The target is a fibronectin type-III domain of human usherin.

Target sequence: PEGIPSPELFSDTPTSVIISWQPPTHPNGLVENFTIERRVKGKEEVTTLVTLPRSHSMRFIDKTSALSPWTKYEYRVLMSTLHGGTNSSAWVEVTTRPS

Starting nanobody (VHH), numbered sequentially along the chain: ELQLVESGGGLVQAGGSLTVSCAASGFTISTGFMGWSRQAPGKERELVAYITRWGNIDYEDTVKGRFTISRDNAKNTLYLQMNSLKPEDTAMYYCARLGGGGGNYQYWGQGTQVTVSG

The predicted pose of the binder on its target:
């Protein structure tokens, strides 16, 4: 599949982030699922937050207790297709609100 | 230049209804990740409703079923219809352009005061 456009991110509270995305304009196969990943800016450890079945709703809210206020995180969205494996967006940075 | 101008706030009795509006200039509102936030004195600003550029809508739990976000693309205007208002809804209400890949509110207006007495 073609690459996924970068997601839009918004920290609505000091410990939550809304992630909104769109599938690529010209997918090369049937979408099976989307996976949301997070990391702390500057760290290599990647946390898989959720794998969602293909869906018309292209948003997710990260409200895990692992988020700290005023902290830089990066998120990306992976798209898996039935025949073509997995493609990912670029990592996009968000800074959580201060408390 | 980008501007968001809120209007329609005021004093309303508990149980009443009020619609606040946000006129956008400098960009097309239908291409934005838009929202309404509110801030009561001494409280954190909280997002109460949003609409993505793809039309997905969600609400903060305490306003679900009472508030409706919508947009009128012909007028480039975002709305928040507030029904069954409670004193706890008293706050300055801000229209905002959200997201954009880097963060917090990208743009917001001056706000419009909603006061619920009762």
């Amino acid at each position: 599949p073609e690459g996924i456009p970068s997601p839009e991110l918004f920290s609505d509270t000091p410990t939550s982030v809304i992630i909104s995305w769109q599938p690529p304009t010209h997918p090369n196969g049937l979408v099976e699922n989307f996976t949301i990943e997070r990391r702390v800016k500057g760290k290599e450890e990647v946390t898989t937050l959720v794998t969602l079945p293909r869906s018309h709703s292209m948003r997710f809210i990260d409200k895990t207790s692992a988020l700290s206020p005023w902290t830089k995180y990066e998120y990306r969205v992976l798209m898996s297709t039935l025949h073509g494996g997995t493609n990912s967006s670029a990592w996009v940075e968000v800074t959580t609100r201060p408390s | 230049e980008l501007q968001l101008v809120e209007s329609g706030g005021g004093l309303v009795q508990a149980g009443g209804s009020l619609t606040v509006s946000c006129a956008a200039s400098g960009f097309t509102i239908s291409t934005g990740f838009m929202g309404w936030s509110r801030q009561a004195p001494g409280k954190e600003r909280e997002l109460v409703a949003y609409i993505t550029r793809w039309g997905n809508i969600d609400y903060e739990d305490t306003v679900k079923g009472r508030f409706t976000i919508s947009r009128d693309n012909a007028k480039n205007t975002l709305y928040l219809q507030m029904n069954s208002l409670k004193p706890e809804d008293t706050a300055m209400y801000y229209c905002a352009r959200l997201g954009g890949g880097g963060g917090n509110y990208q743009y917001w207006g001056q706000g419009t005061q909603v006061t619920v007495s009762g």

All structures and binding effects here are computed predictions, and none comes from an experiment.

Y50Q, in CDR2 of the binder, is expected to lower affinity for the target relative to the starting design. The swap trades an aromatic ring for a flexible amide. Neither version can be placed on the target with confidence, so there are no contacts to explain the drop. The starting design remains the running best.

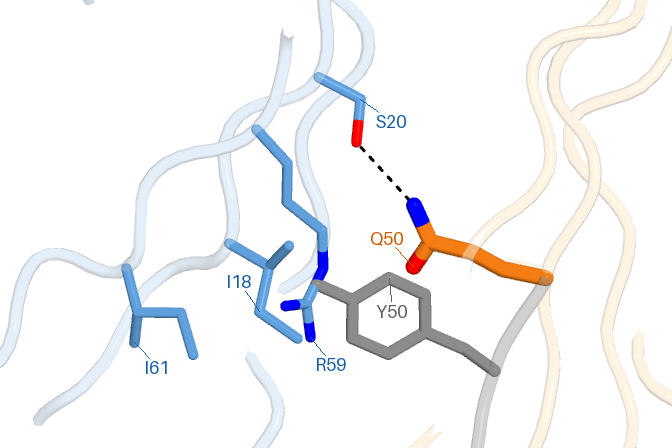
Y50Q with target Ile18, Ser20, Arg59 and Ile61, showing the old side chain in gray, the new one in orange and target residues in blue. The close-ups each come from a single predicted structure, whose polar contacts are dashed; some don't hold up in repeat predictions, and the text doesn't count them.

According to the prediction, the N56R variant binds the target better than the running best. The binder now settles into a defined position, with Arg56 of CDR2 lying against target Met58. Arginine is longer than asparagine, and its hydrocarbon stem may give the methionine a surface to rest on, though there is no reliable earlier structure for comparison. N56R is carried forward.

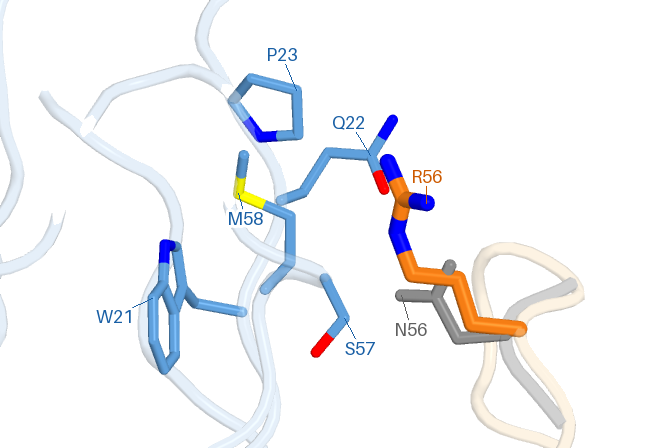
N56R, with the old binder laid onto the new pose, beside target Trp21, Gln22, Pro23, Ser57 and Met58.

Per the model, G101Y probably does little to alter affinity for the target. Gly101, in the binder's CDR3, only grazes target Glu93 and Val94, and the tyrosine finds no lasting partner on the target. The ring appears to be tolerated without adding to the interface. The running best keeps its glycine.

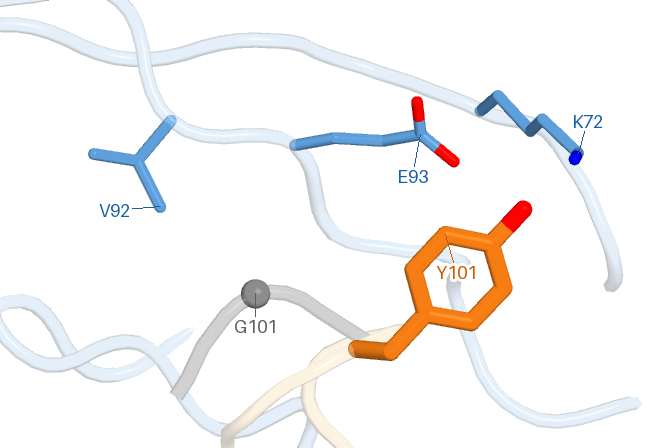
G101Y with target Lys72, Val92 and Glu93.

The modelled complex between the target and the binder bearing W54H and G101R is likely looser than with the running best. Before the swaps, Trp54 of CDR2 rests against target Pro7, Glu8, Ser20, Trp21 and Gln22, while Gly101 of CDR3 is marginal to the interface. Afterward, the binder's placement is uncertain. Trading the broad indole for a smaller, more polar ring is a plausible cause, but this variant cannot separate it from the added arginine. Neither swap is kept.

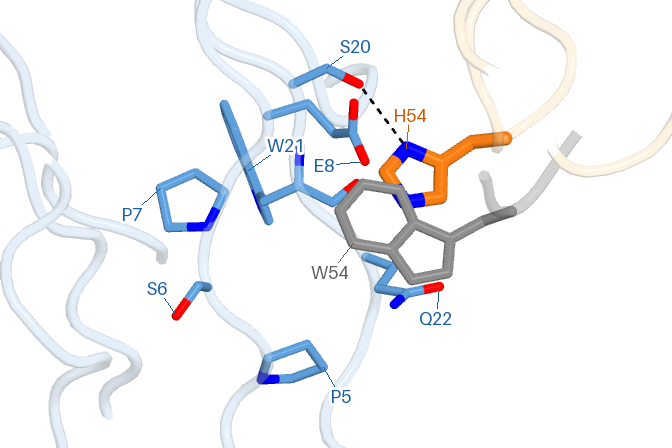
W54H with target Pro5, Ser6, Pro7, Glu8, Ser20, Trp21 and Gln22.

D58L is predicted to make the binder bind the target far worse. In the running best, Asp58 of CDR2 lies against target Arg59 and forms a salt bridge with it. Leucine is similarly branched but has no charge, and the variant has no well-defined binding position. The charge pair probably helps hold the binder in place, and Asp58 stays.

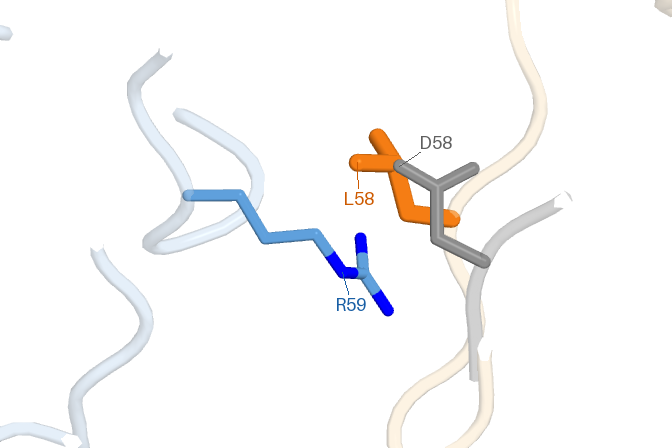
D58L with target Arg59.

Computed binding after Y50L is much weaker. Binder Tyr50 leans on target Ile18 and hydrogen-bonds to target Ser20 and Arg59, whereas with leucine no dependable arrangement of the complex emerges. Leucine preserves hydrophobic character but lacks both the ring and the hydroxyl. Since polar glutamine also does worse here, the site seems to suit tyrosine's combination of reach, flat surface and hydrogen bonding. The swap is dropped.

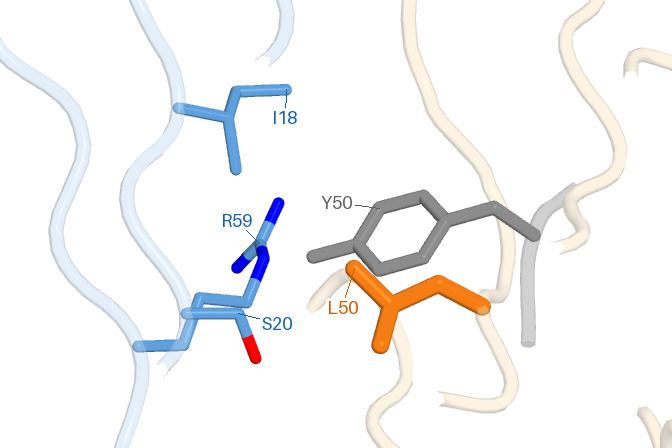
Y50L with target Ile18, Ser20 and Arg59.

W54F in the binder is expected to lower affinity for the target. The tryptophan spans two stretches of the target, Pro7 to Glu8 and Ser20 to Gln22, and with phenylalanine the binder can no longer be placed reliably. This time position 54 changes alone, which suggests that aromatic character is not enough and that the larger indole matters. Trp54 is retained.

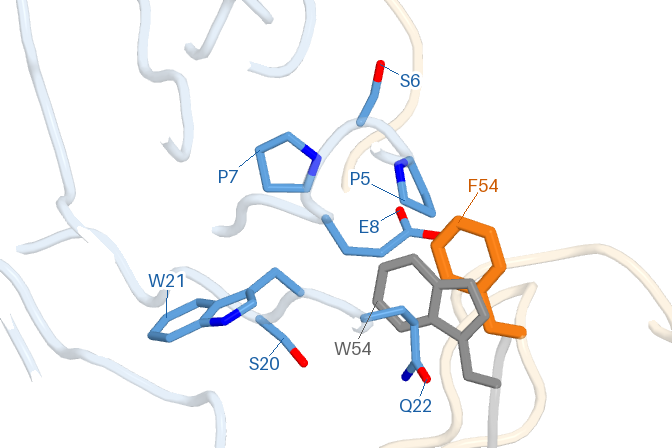
W54F with target Pro5, Ser6, Pro7, Glu8, Ser20, Trp21 and Gln22.

According to the prediction, the T52S variant binds the target worse than the running best. Thr52 of CDR2 makes only glancing contact with target Glu8 and Ser20, yet removing its methyl group leaves the binding position uncertain. Such light contacts do not explain the loss, although the branched side chain may help shape the loop. Thr52 stays.

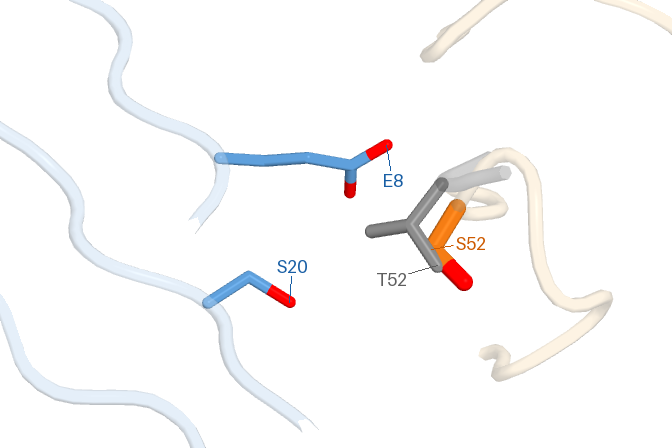
T52S with target Glu8 and Ser20.

Per the model, I29L probably boosts affinity for the target. Neither isoleucine nor leucine at this CDR1 position stays in contact with the target. The gains appear in CDR2, where binder Thr52 now sits against target Glu8 and binder Arg56 adds a hydrogen bond to target Gln22. Moving the side chain's branch point may adjust packing within the nanobody and so shift the neighboring loop. I29L joins N56R in the running best.

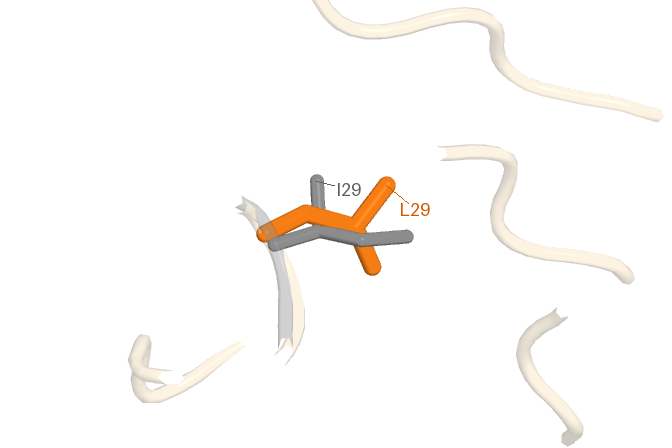
I29L, with no target residue near enough to be drawn.

With R56N and G102P together, the predicted complex is likely tighter than with the running best. Back at asparagine, binder position 56 keeps its hydrogen bond to target Gln22 but gives up the Met58 contact and a bond to the Trp21 backbone. In CDR3, Gly102 has a backbone hydrogen bond with target Thr95, while Pro102 has no persistent target contact.

Elsewhere, binder Asn104 moves its hydrogen bond from the backbone of target Thr95 to that of Glu93. The backbone of binder Arg53 gains a bond to target Glu8, binder Trp54 reaches target Pro5, and binder Tyr105 leaves target Phe10. Proline may stiffen CDR3 in a useful shape, but neither swap can be credited alone. Both are carried forward, which undoes N56R.

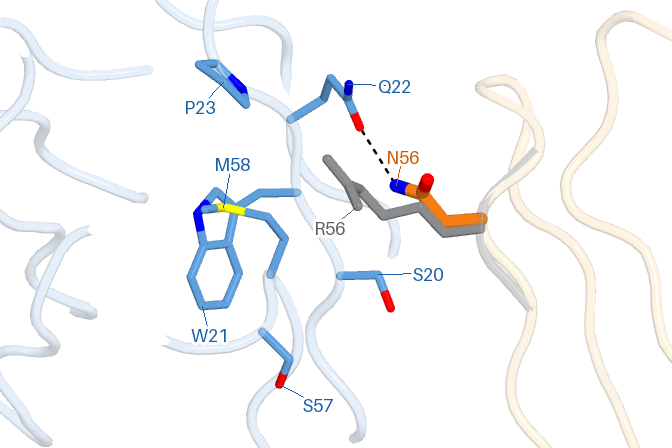
R56N with target Ser20, Trp21, Gln22, Pro23, Ser57 and Met58.

W54F, now made on the updated running best, is predicted to make it bind the target far worse. Binder Trp54 covers target Pro5, Pro7, Glu8, Trp21 and Gln22, whereas phenylalanine meets only Gln22 and Pro23. Binder Thr52 loses its fit against target Glu8, and the hydrogen bonds from binder Asn56 to target Gln22 and from binder Asn104 to target Glu93 disappear. New contacts, from binder Leu47 to target Asp12 and from Asn104 to target Leu9 and Val92, evidently do not compensate. The smaller ring seems unable to bridge both stretches of the target, and the swap is dropped.

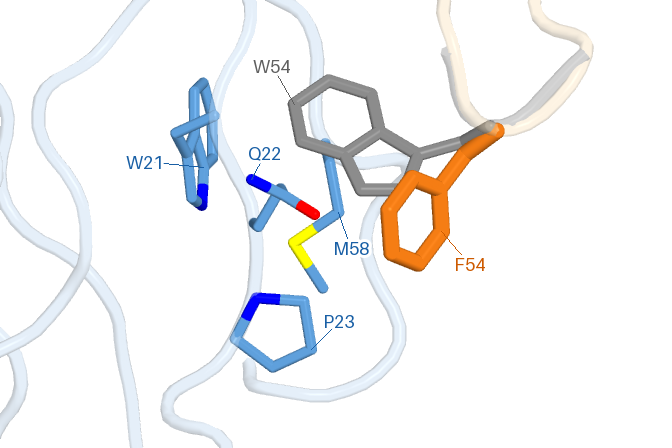
W54F, with the old binder laid onto the new pose, beside target Trp21, Gln22, Pro23 and Met58.

Predicted binding after F33P is stronger. Phe33 of CDR1 lies across target Glu8, Leu9 and Phe10, and the compact proline keeps Glu8 and Phe10. Binder Leu47, Tyr50 and Trp54 gain contacts with target Asp12, Phe10 and Ser20, respectively. In exchange, binder Arg53 and Trp54 lose their close packing with target Glu8 and Pro5, respectively, and the backbone of binder Arg45 loses a hydrogen bond to target Arg97. Less bulk may let the surrounding residues settle more favorably along the target strand. F33P is carried forward.

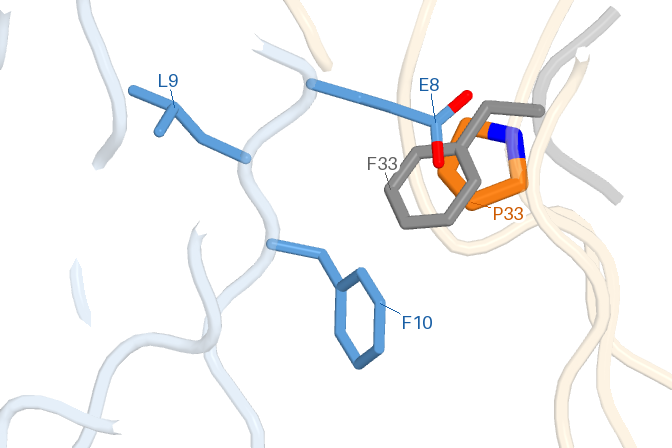
F33P with target Glu8, Leu9 and Phe10.

G32N and T52N together are expected to lower the binder's affinity for the target. Position 32 in CDR1 only brushes target Glu8 with either residue. Binder Thr52 fits against that glutamate, while Asn52 merely skims it and target Ser20, and the salt bridge from binder Arg53 to Glu8 is lost. A disturbed fit around the glutamate is a likely reason, though either swap could be responsible. Neither is kept.

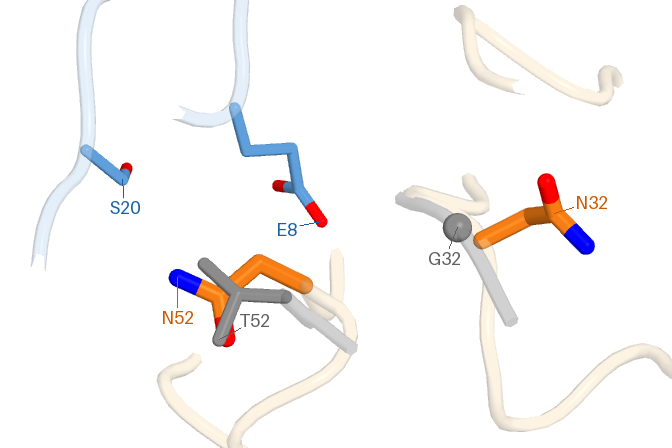
T52N and G32N with target Glu8 and Ser20.

According to the prediction, the T52Y variant binds the target far worse than the running best. The tyrosine reaches target Phe10, Ile18, Ser20 and Arg59 but gives up threonine's contact with Glu8. Binder Tyr50, Trp54 and Asp58 already use that surface, so the extra ring may crowd them. Serine also does worse here, as does the pair containing asparagine, which points to a preference for threonine's small, branched shape. The running best is unchanged.

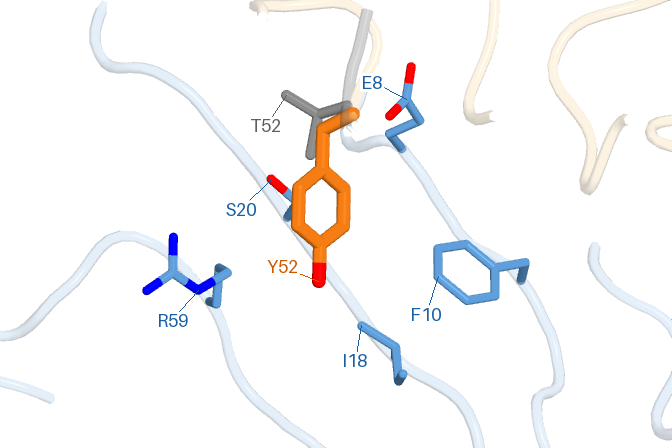
T52Y with target Glu8, Phe10, Ile18, Ser20 and Arg59.

Per the model, I57L probably leaves affinity for the target about where it is. Ile57 of CDR2 makes only faint contact with target Arg59, and leucine makes none that lasts. A conservative hydrophobic swap at the margin of the interface seems to have little to gain or lose. The running best keeps Ile57.

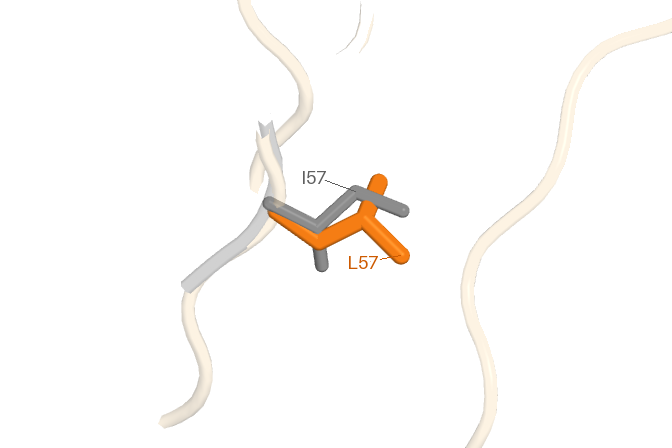
I57L, with no target residue close enough to appear.

The computed complex with the binder bearing L98W is likely much looser than with the running best. Leu98 of CDR3 sits against target Phe10, and with tryptophan the binder has no settled position. Binder Pro33, Leu47 and Tyr50 also gather around that phenylalanine, so there may be too little room for an indole. Leu98 stays.

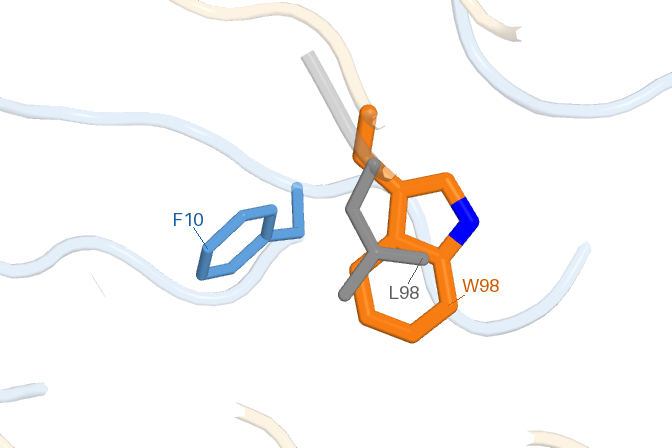
L98W with target Phe10.

R53K combined with L98Y is predicted to make the binder bind the target far worse. Arg53 of CDR2 forms a salt bridge with target Glu8 and a hydrogen bond to the backbone of target Ser6. Lysine loses both despite its positive charge, though it lies against Glu8 and keeps the bond from its own backbone to that residue. Binder Tyr98 still meets target Phe10, as leucine does.

Binder Leu47 and Thr52 also lose their packing with target Asp12 and Glu8, and binder Asn104 loses its bond to target Glu93. The missing guanidinium group, the added bulk at position 98, or both could be the cause. Neither swap is kept.

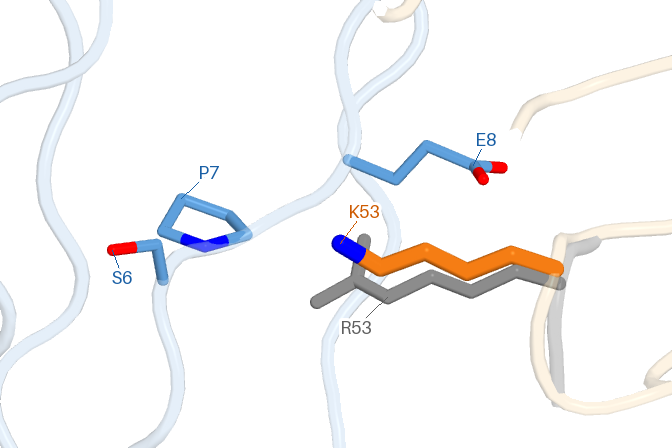
R53K with target Ser6, Pro7 and Glu8.

The overall best design carries I29L, F33P and G102P, with position 56 back at its original asparagine. It is predicted to bind far better than the starting design, and its interface is modelled with confidence.

Final sequence: ELQLVESGGGLVQAGGSLTVSCAASGFTLSTGPMGWSRQAPGKERELVAYITRWGNIDYEDTVKGRFTISRDNAKNTLYLQMNSLKPEDTAMYYCARLGGGPGNYQYWGQGTQVTVSG

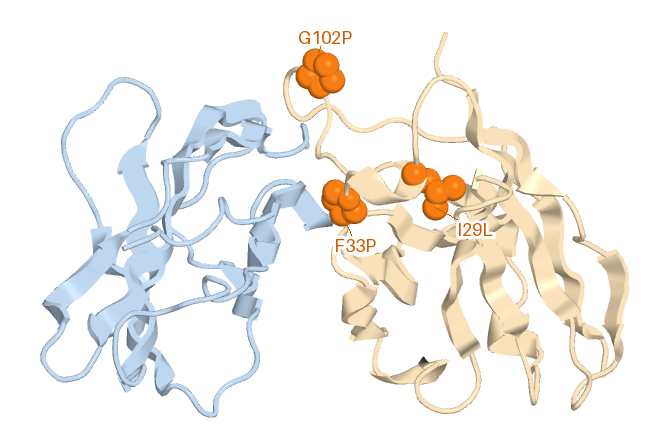
The whole final complex, with the target in pale blue, the binder in pale orange and side chains that differ from the start as orange spheres.

For this target, the predictions favor a binder that covers the strand from Glu8 to Asp12 and the adjoining surface at Ile18, Ser20 to Gln22, and Arg59. The binder's CDR2 carries much of the interface. It does best with tyrosine at 50 against target Phe10 and Ile18, threonine at 52 and arginine at 53 engaging target Glu8, a broad tryptophan at 54 reaching from target Glu8 to Gln22, and a negatively charged aspartate at 58 opposite target Arg59.

Around target Phe10, the favored binder side chains are otherwise nonpolar and modest in size: Pro33, framework Leu47 and Leu98. The CDR3 amides Asn104 and Gln106 hydrogen-bond to the target backbone, the former at Leu9 and Glu93 and the latter at Ser11, though no swap tests them. Binder Leu29 appears to help indirectly, and Pro102 may too, although it is tested only alongside R56N. Framework Arg45 lies near the like charge of target Arg97, a possible cost that remains untested.

The predictions argue against shrinking the ring at binder position 54, replacing Tyr50 with glutamine or leucine, removing the charge at 58, or putting bulky aromatics at 52 or 98. Even the conservative T52S is disfavored, while the single swaps at the peripheral positions 57 and 101 make little predicted difference.